A phenylalanine in a loop stood out at the binding site on Gar1, an H/ACA RNA-protein complex protein from the TACK group of archaea. The rest of the site lay mostly on strands and was largely hydrophobic, with a few polar and charged side chains. A nanobody against it was varied by swapping residues, and each mutant was compared with the best design so far, called the template. All structures and effects on binding came from computational prediction, and none was measured.

Target sequence: MKNIGKIVHYTKFKVFVAESKRMVPLNTSIYDDRKRKIGVVTDVIGPINKPYLVIKPLVNKPEKYVGKEIYVLRVK

Starting nanobody: QVQLVESGGGLVQVGGSLRLSCVVSGSVFEPLYQGWYRQAPGKRREMVADILLPDTINYAGSVKGRFTISRDNAKKTSYLQMNNVKPEDTGVYYCRLLTPNSYWGQGTQVTVSS

A model of the two together, with the target as the first chain:
């Protein structure tokens, strides 16, 4: 797994906002450090060199994920 | 239902100033994201300035210190103040809204002349 950034907000619109080191495609699956799928990318905003990911959460208590590092299943 | 209308574009001399407005119609009062993007002929659309909730503002490096983004939630309006404009600022300026659904305006032309 590759660390791509971290969750910086859980918004009133019930989505994660994450800082990212790079652009990722829409519908990319997002994982935590335990390889659990925690969300899916629904939009990418901001500048290309410092994008934010908008992520639909797939977890029960999303507030607890703010500050957590996020990963993609990019191997090799 | 949600519509974005840009205004304030036009011709401006190098070193001059221009203020763009983006009025949001519909029931959205505080979106997740309001942004201004621009596209010059033959180039990709690029972010110029944006506001991400709660209060994060970003600028493209090429406009930092010259442009200012702001909003008036009571008027459902986003503003881009363009100061000390340069020829490379020429292009079509688009406002963007995320609710989290993504909406774009139709754009307003800015032309910087010497």
């Amino acid at each position: 797994m590759k660390n791509i950034g971290k969750i910086v907000h859980y918004t009133k619109f019930k989505v994660f906002v994450a800082e990212s080191k790079r652009m990722v495609p829409l519908n990319t699956s997002i994982y935590d450090d335990r390889k659990r799928k925690i969300g899916v990318v629904t939009d990418v905003i901001g500048p290309i060199n410092k994008p934010y990911l908008v992520i639909k959460p797939l977890v029960n208590k999303p507030e607890k994920y703010v500050g957590k590092e996020i990963y993609v299943l990019r191997v090799k | 239902q949600v519509q974005l209308v840009e205004s304030g574009g036009g011709l401006v001399q190098v070193g001059g100033s221009l203020r763009l407005s983006c009025v949001v119609s519909g029931s959205v009062f505080e979106p997740l994201y309001q942004g201004w993007y621009r596209q010059a002929p033959g180039k990709r659309r690029e972010m110029v300035a944006d506001i991400l909730l709660p209060d994060t503002i970003n600028y493209a490096g090429s406009v930092k210190g010259r442009f200012t983004i702001s909003r008036d939630n009571a008027k459902k309006t986003s503003y881009l103040q363009m100061n000390n404009v340069k020829p490379e600022d020429t292009g079509v300026y688009y406002c963007r809204l995320l609710t989290p659904n993504s909406y774009w305006g139709q754009g307003t032309q800015v032309t910087v002349s010497s």

Numbering is sequential along each chain, and residues belong to the nanobody unless assigned to the target. In the starting model, CDR1 placed E30 in a salt bridge with target K12, L32 against target T11, F13 and V17, and Y33 on target I45. Framework M47 covered target G46 and P47. In CDR2, L52 met target V17 and Y52, and P54 met target H9. CDR3 paired R96 with target D43, laid L98 on target D43, I45 and V54, and set P100 against target F13 and V15.

## Mutant 1

D50N/T99S had a negative predicted effect. In the template, D50 in CDR2 grazed target G46 and T99 in CDR3 grazed target F13, whereas the mutant could not be placed reliably. Such faint contacts did not explain the loss.

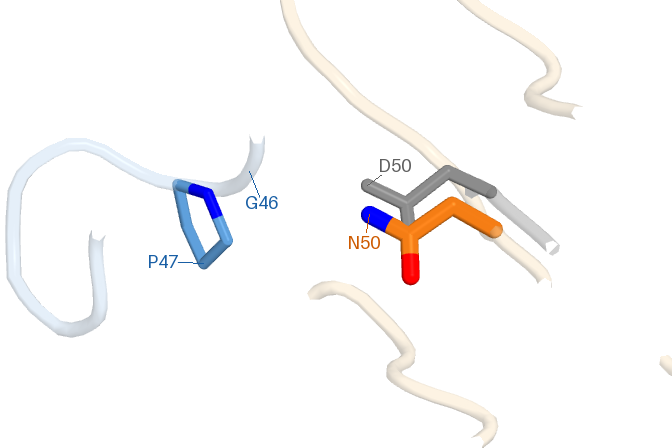
D50N beside target G46 and P47, with the old side chain gray, the new one orange and target residues blue. Throughout, dashed lines are the polar contacts of just the one model drawn; some don't hold up in repeat predictions, and the text doesn't count them.

## Mutant 2

The predicted effect of E30D/P54G/P100E was neutral, and the template was kept. The shorter D30 retained the salt bridge to target K12, G54 let go of target H9, and E100 held target F13 but not V15. L98 left target D43, while N58 and T99 gained packing on target P47 and F13, respectively. Gains and losses may have cancelled.

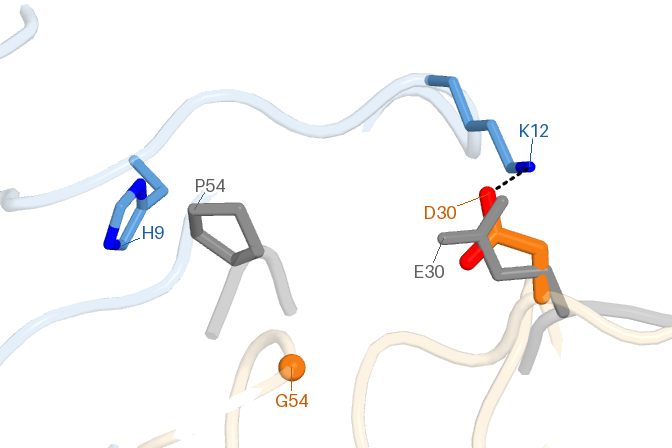
E30D and P54G with target H9 and K12.

## Mutant 3

For E30K/L52Y/L98M, the predicted effect was negative, and no dependable complex emerged. Lysine at position 30 replaced the salt bridge partner of target K12 with a like charge, a plausible source of repulsion. The other swaps altered leucines that had rested on the target's strands, so the cause remained open.

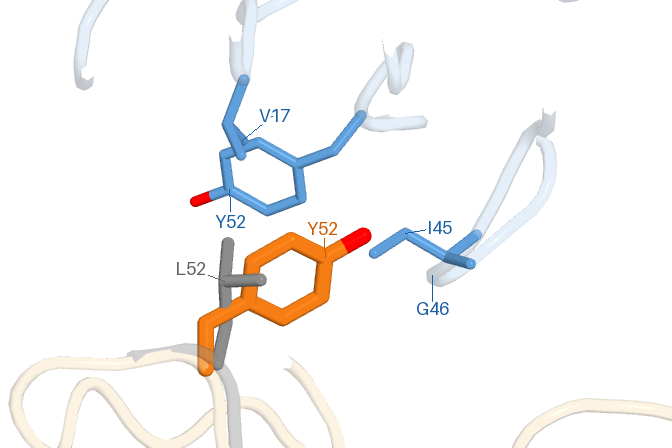
L52Y, overlaid on the template's pose, with target V17, I45, G46 and Y52.

## Mutant 4

The CDR3 swaps L98M/P100L were negative in predicted effect. L98 had lain across target D43, I45 and V54, and P100 against target F13 and V15. The mutant's position was uncertain, but as both replacements were hydrophobic, altered shape or added flexibility seemed the likely problem.

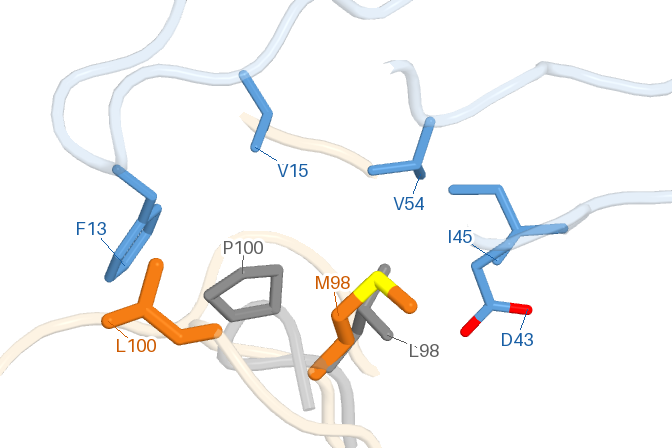
L98M and P100L with target F13, V15, D43, I45 and V54.

## Mutant 5

Y33R/T56I/T99L produced a strongly negative predicted effect, with no trustworthy binding mode. Y33 had covered target I45, and a charged arginine probably suited that nonpolar side chain less than an aromatic ring did. T56 and T99 had only brushed target Y52 and F13, though their contributions could not be separated.

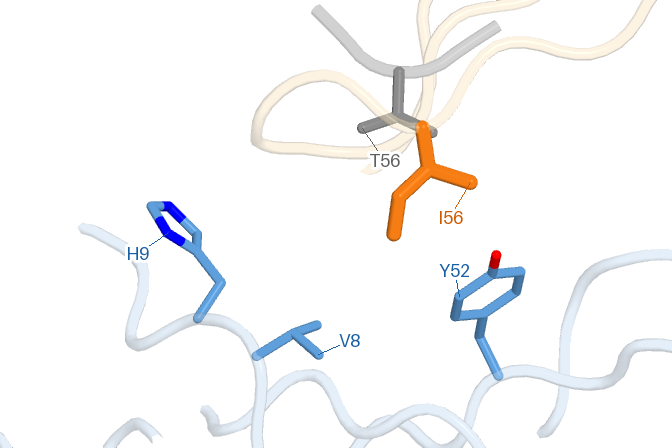
T56I with target V8, H9 and Y52.

## Mutant 6

With P31Y/Y33L/R96S, the predicted effect was strongly negative. The swaps removed a CDR1 proline near target F13, the ring on target I45 and the arginine that paired with target D43. Serine could not replace that salt bridge, but any of the three swaps might have accounted for the unresolved pose.

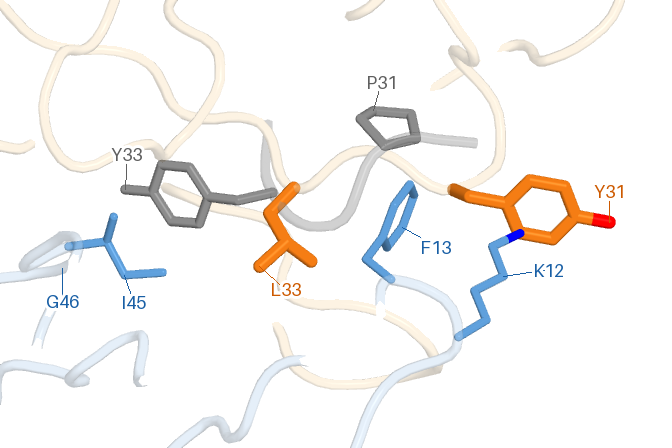
Y33L and P31Y, overlaid on the template's pose, with target K12, F13, I45 and G46.

## Mutant 7

F29D/L52I had a positive predicted effect and became the template. Position 29 in CDR1 made no lasting contact before or after. I52 kept target Y52 and traded target V17 for I45. Nearby, D50 gained a hydrogen bond to the backbone of target G46, and T56 and N58 settled on target Y52 and P47. L32 lost target V17, and L98 lost target I45. The branching of isoleucine may have reseated CDR2, although neither swap was tested alone.

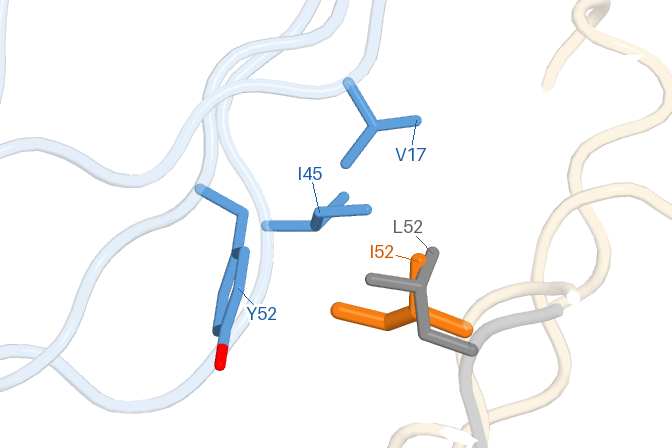
L52I with target V17, I45 and Y52.

## Mutant 8

Against the new template, the predicted effect of D29F/E30D/P100D was negative. E30 had held target K12 through a salt bridge and a backbone hydrogen bond, and P100 had touched target F13. The mutant gave no reliable contacts. Since mutant 2 had tolerated E30D, suspicion fell more on the reversal at position 29 or on the short, charged D100 beside an aromatic ring.

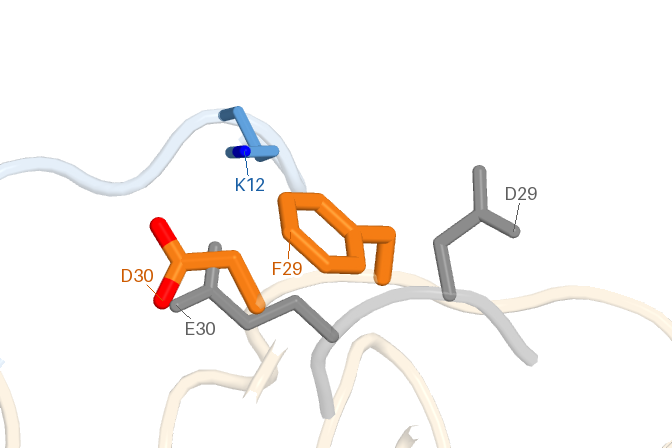
E30D and D29F with target K12.

## Mutant 9

A large negative effect was predicted for L32I/T99E, and its placement was doubtful. L32 had fitted among target T11, F13 and V54, where moving the branch toward the backbone may have spoiled the fit. T99E also brought a charge close to target F13.

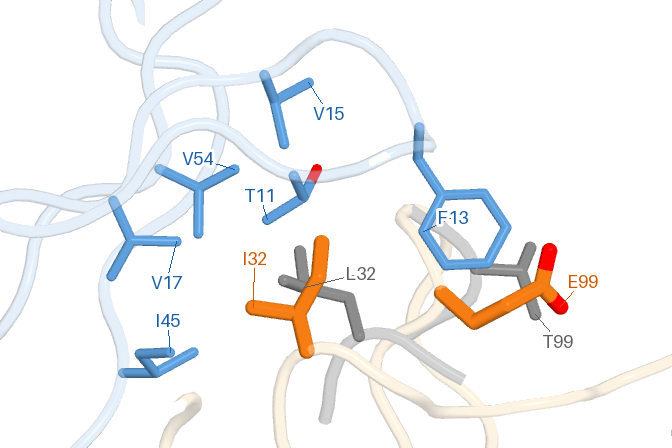
L32I and T99E with target T11, F13, V15, V17, I45 and V54.

## Mutant 10

D50Y/P54S/T99N was strongly negative in predicted effect, yielding no convincing complex. Tyrosine put a bulky ring where D50 had bonded to the backbone of target G46. The contact of P54 with target H9 had appeared dispensable in mutant 2, and T99 had hardly reached target F13, so D50Y was the leading, though unproven, explanation.

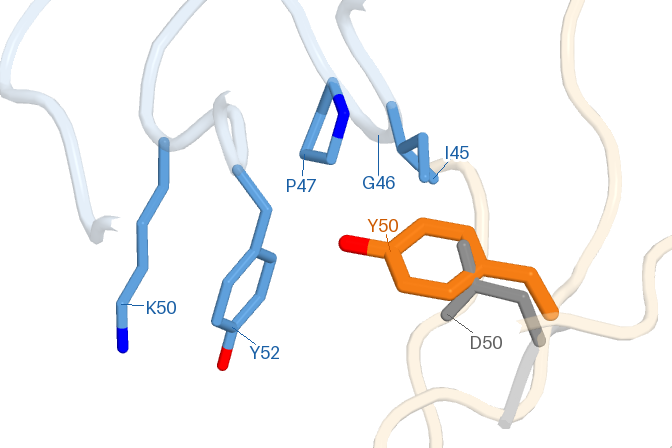
D50Y with target I45, G46, P47, K50 and Y52.

## Mutant 11

The CDR2 swaps D50T/Y59H gave a negative predicted effect and an uncertain pose. Threonine may have been unable to reproduce the aspartate's hydrogen bond to target G46. Y59 had only skimmed target P47, but a role for its replacement was not excluded.

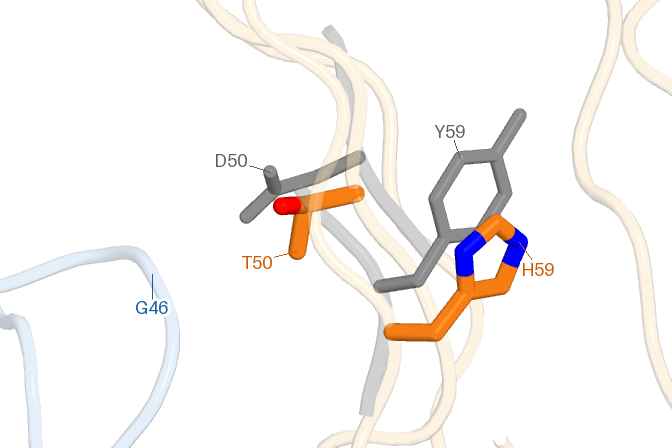
D50T and Y59H with target G46.

## Mutant 12

For L32V/D50I/Y59R, the predicted effect was large and negative. Valine shortened the side chain facing target T11, F13 and V54, isoleucine offered no side-chain hydrogen bond to target G46, and arginine added charge near target P47. The nanobody found no settled position, perhaps because CDR1 and CDR2 were disturbed together.

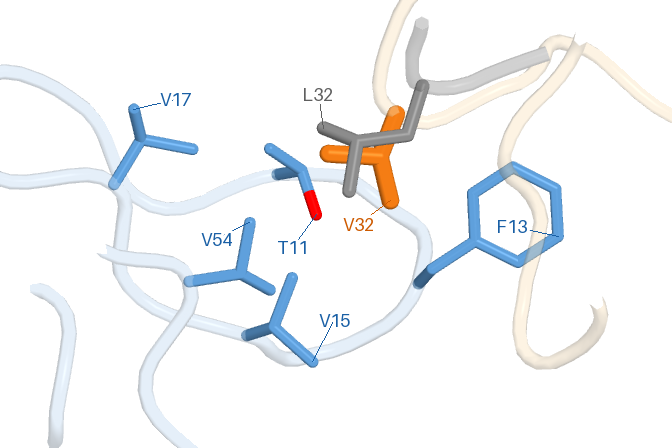
L32V with target T11, F13, V15, V17 and V54.

## Mutant 13

L32I/Y59L had a negative predicted effect, and its interface could not be modelled with confidence. Y59 had made only marginal contact with target P47. L32I had now lost ground with different partner swaps, suggesting that a β-branched side chain fitted poorly among target T11, F13 and V54.

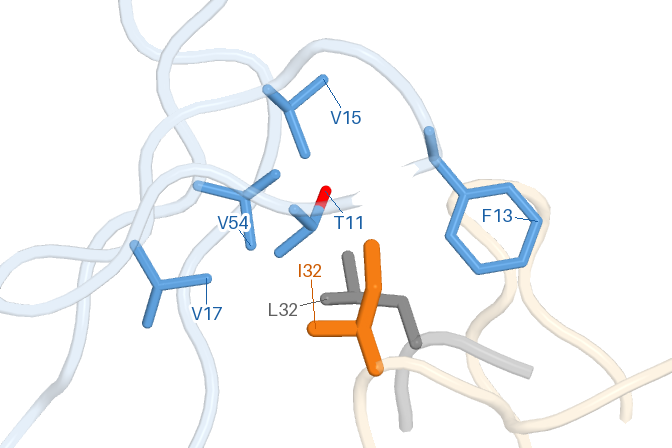
L32I with target T11, F13, V15, V17 and V54.

## Mutant 14

The predicted effect of D50E/P100K was strongly negative, with no clear binding mode. Glutamate preserved the charge at position 50 but may have been too long for the hydrogen bond to target G46. Lysine replaced the proline on target F13 and could also have been repelled by the neighbouring target K12.

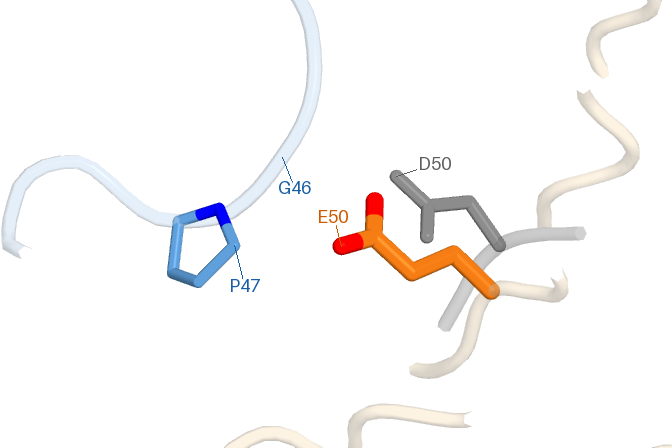
D50E with target G46 and P47.

## Mutant 15

L32F/T56I produced a strongly positive predicted effect, and both swaps entered the template. F32 kept the leucine's contacts with target T11, F13 and V54 and extended to target V15 and V17. I56 stayed on target Y52, D55 gained a hydrogen bond to target H9, and T99 closed onto target F13. The larger ring probably filled the valine-lined patch more completely, although the more hydrophobic I56 may have shared the credit.

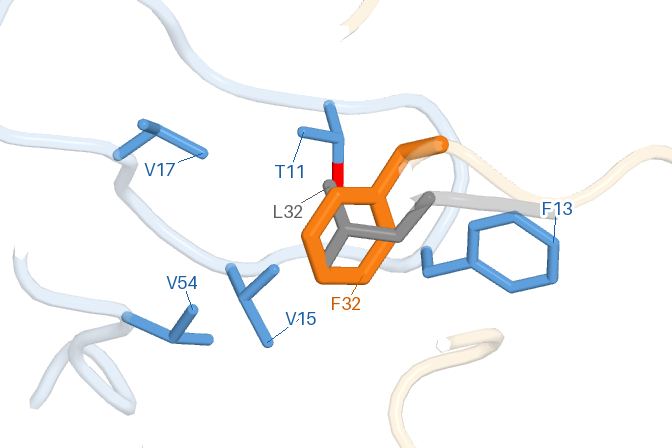
L32F with target T11, F13, V15, V17 and V54.

## Mutant 16

With P31Q/F32D/P54D, the predicted effect was strongly negative, and no credible pose remained. Aspartate put a small, charged group where F32 had packed among target F13 and the valines, a likely penalty. Losing the prolines near target F13 and H9 may also have loosened both CDRs.

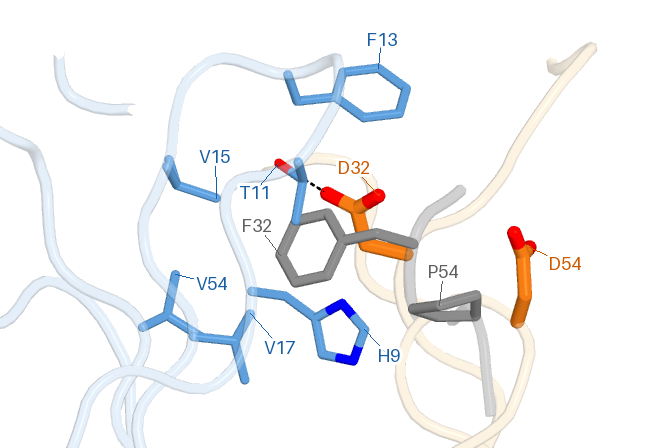
F32D and P54D with target H9, T11, F13, V15, V17 and V54.

## Mutant 17

E30D/F32L/P100E had a large negative predicted effect. L32 fell short of target V15 and V17, E100 lost target V15, and the bond from D55 to target H9 disappeared. At target K12, D30 formed a salt bridge and D29 took over backbone hydrogen bonding from E30. Because E30D and P100E had both appeared in the neutral mutant 2, removal of the F32 ring was the likeliest cause.

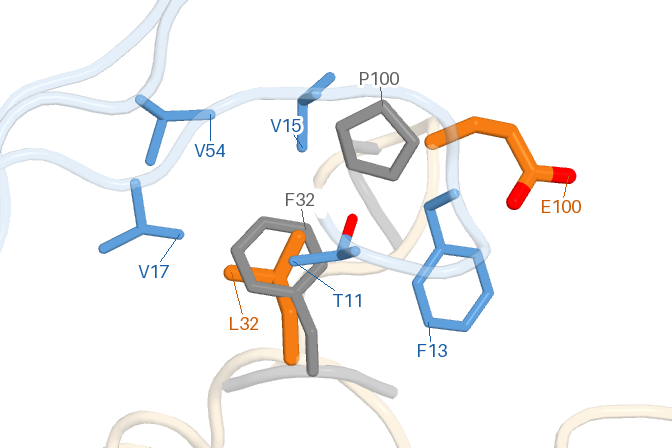
F32L and P100E with target T11, F13, V15, V17 and V54.

## Mutant 18

For I52R/L53I in CDR2, a strongly negative effect was predicted. I52 had sat among target V17, I45 and Y52, a hydrophobic setting probably unsuited to a long, charged arginine. L53 had been only lightly in contact with target H9. The mutant's pose was too uncertain to show what either new residue did.

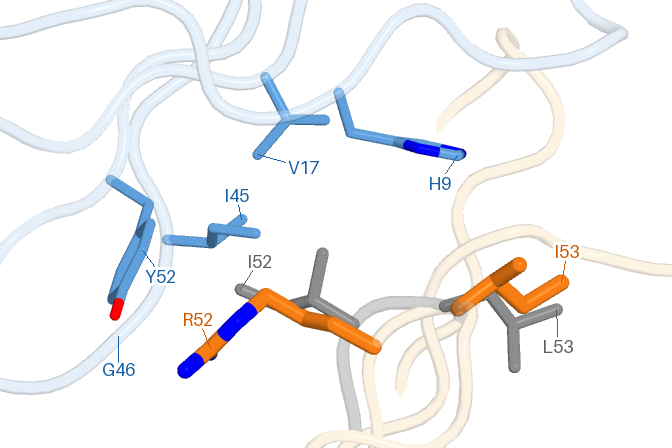
I52R and L53I with target H9, V17, I45, G46 and Y52.

## Mutant 19

The predicted effect of V28I/P54G/P100E was positive, and all three swaps were kept. Position 28 in CDR1 had no persistent contact in either form. G54 and D55 released target H9 and I52 left target V17, but L53 moved onto both of those target residues. E100 retained target F13 without V15, and D29 gained packing on target K12. Glycine may have freed CDR2 to bring L53 into place, though no swap was isolated.

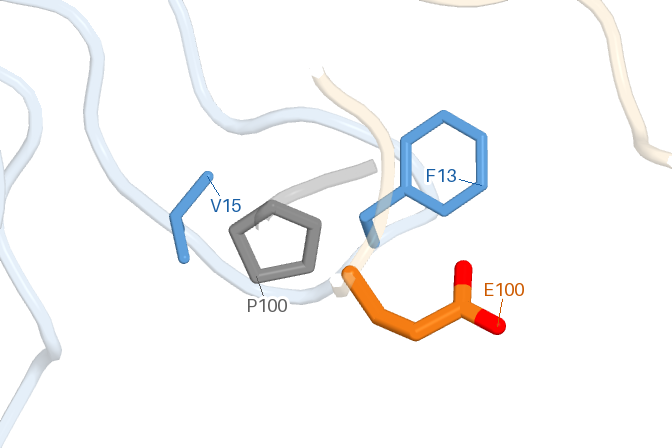
P100E with target F13 and V15.

## What the predictions favored

Mutant 19 was the best design overall. It carried V28I/F29D/L32F/L52I/P54G/T56I/P100E, had a confidently modelled interface, and showed a strongly positive predicted effect relative to the start.

Final nanobody: QVQLVESGGGLVQVGGSLRLSCVVSGSIDEPFYQGWYRQAPGKRREMVADIILGDIINYAGSVKGRFTISRDNAKKTSYLQMNNVKPEDTGVYYCRLLTENSYWGQGTQVTVSS

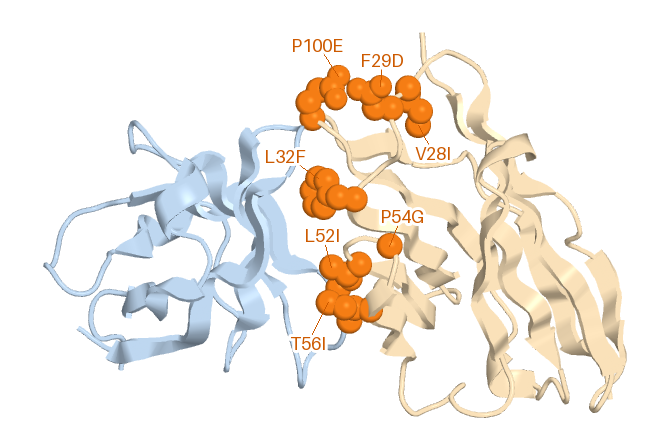
The final complex, with the target pale blue, the nanobody pale orange and side chains that differ from the start as orange spheres.

The predictions chiefly favored an aromatic ring at position 32, spanning target T11, F13, V15, V17 and V54. Further hydrophobic packing came from Y33 on target I45, I52 on target I45 and Y52, L53 on target H9 and V17, and I56 on target Y52. M47 and N58 covered the target loop at G46 and P47, while D29, T99 and E100 flanked target F13. The favored polar anchors were a short aspartate at position 50 for the backbone of target G46 and an arginine at position 96 for target D43. Glycine at position 54 and glutamate at position 100 were accommodated.

The predictions disfavored smaller, β-branched or charged residues at position 32, arginine or tyrosine at position 52, and every replacement tried for Y33, D50, R96 and T99. All these swaps came in combinations, so each single-position preference remained an inference.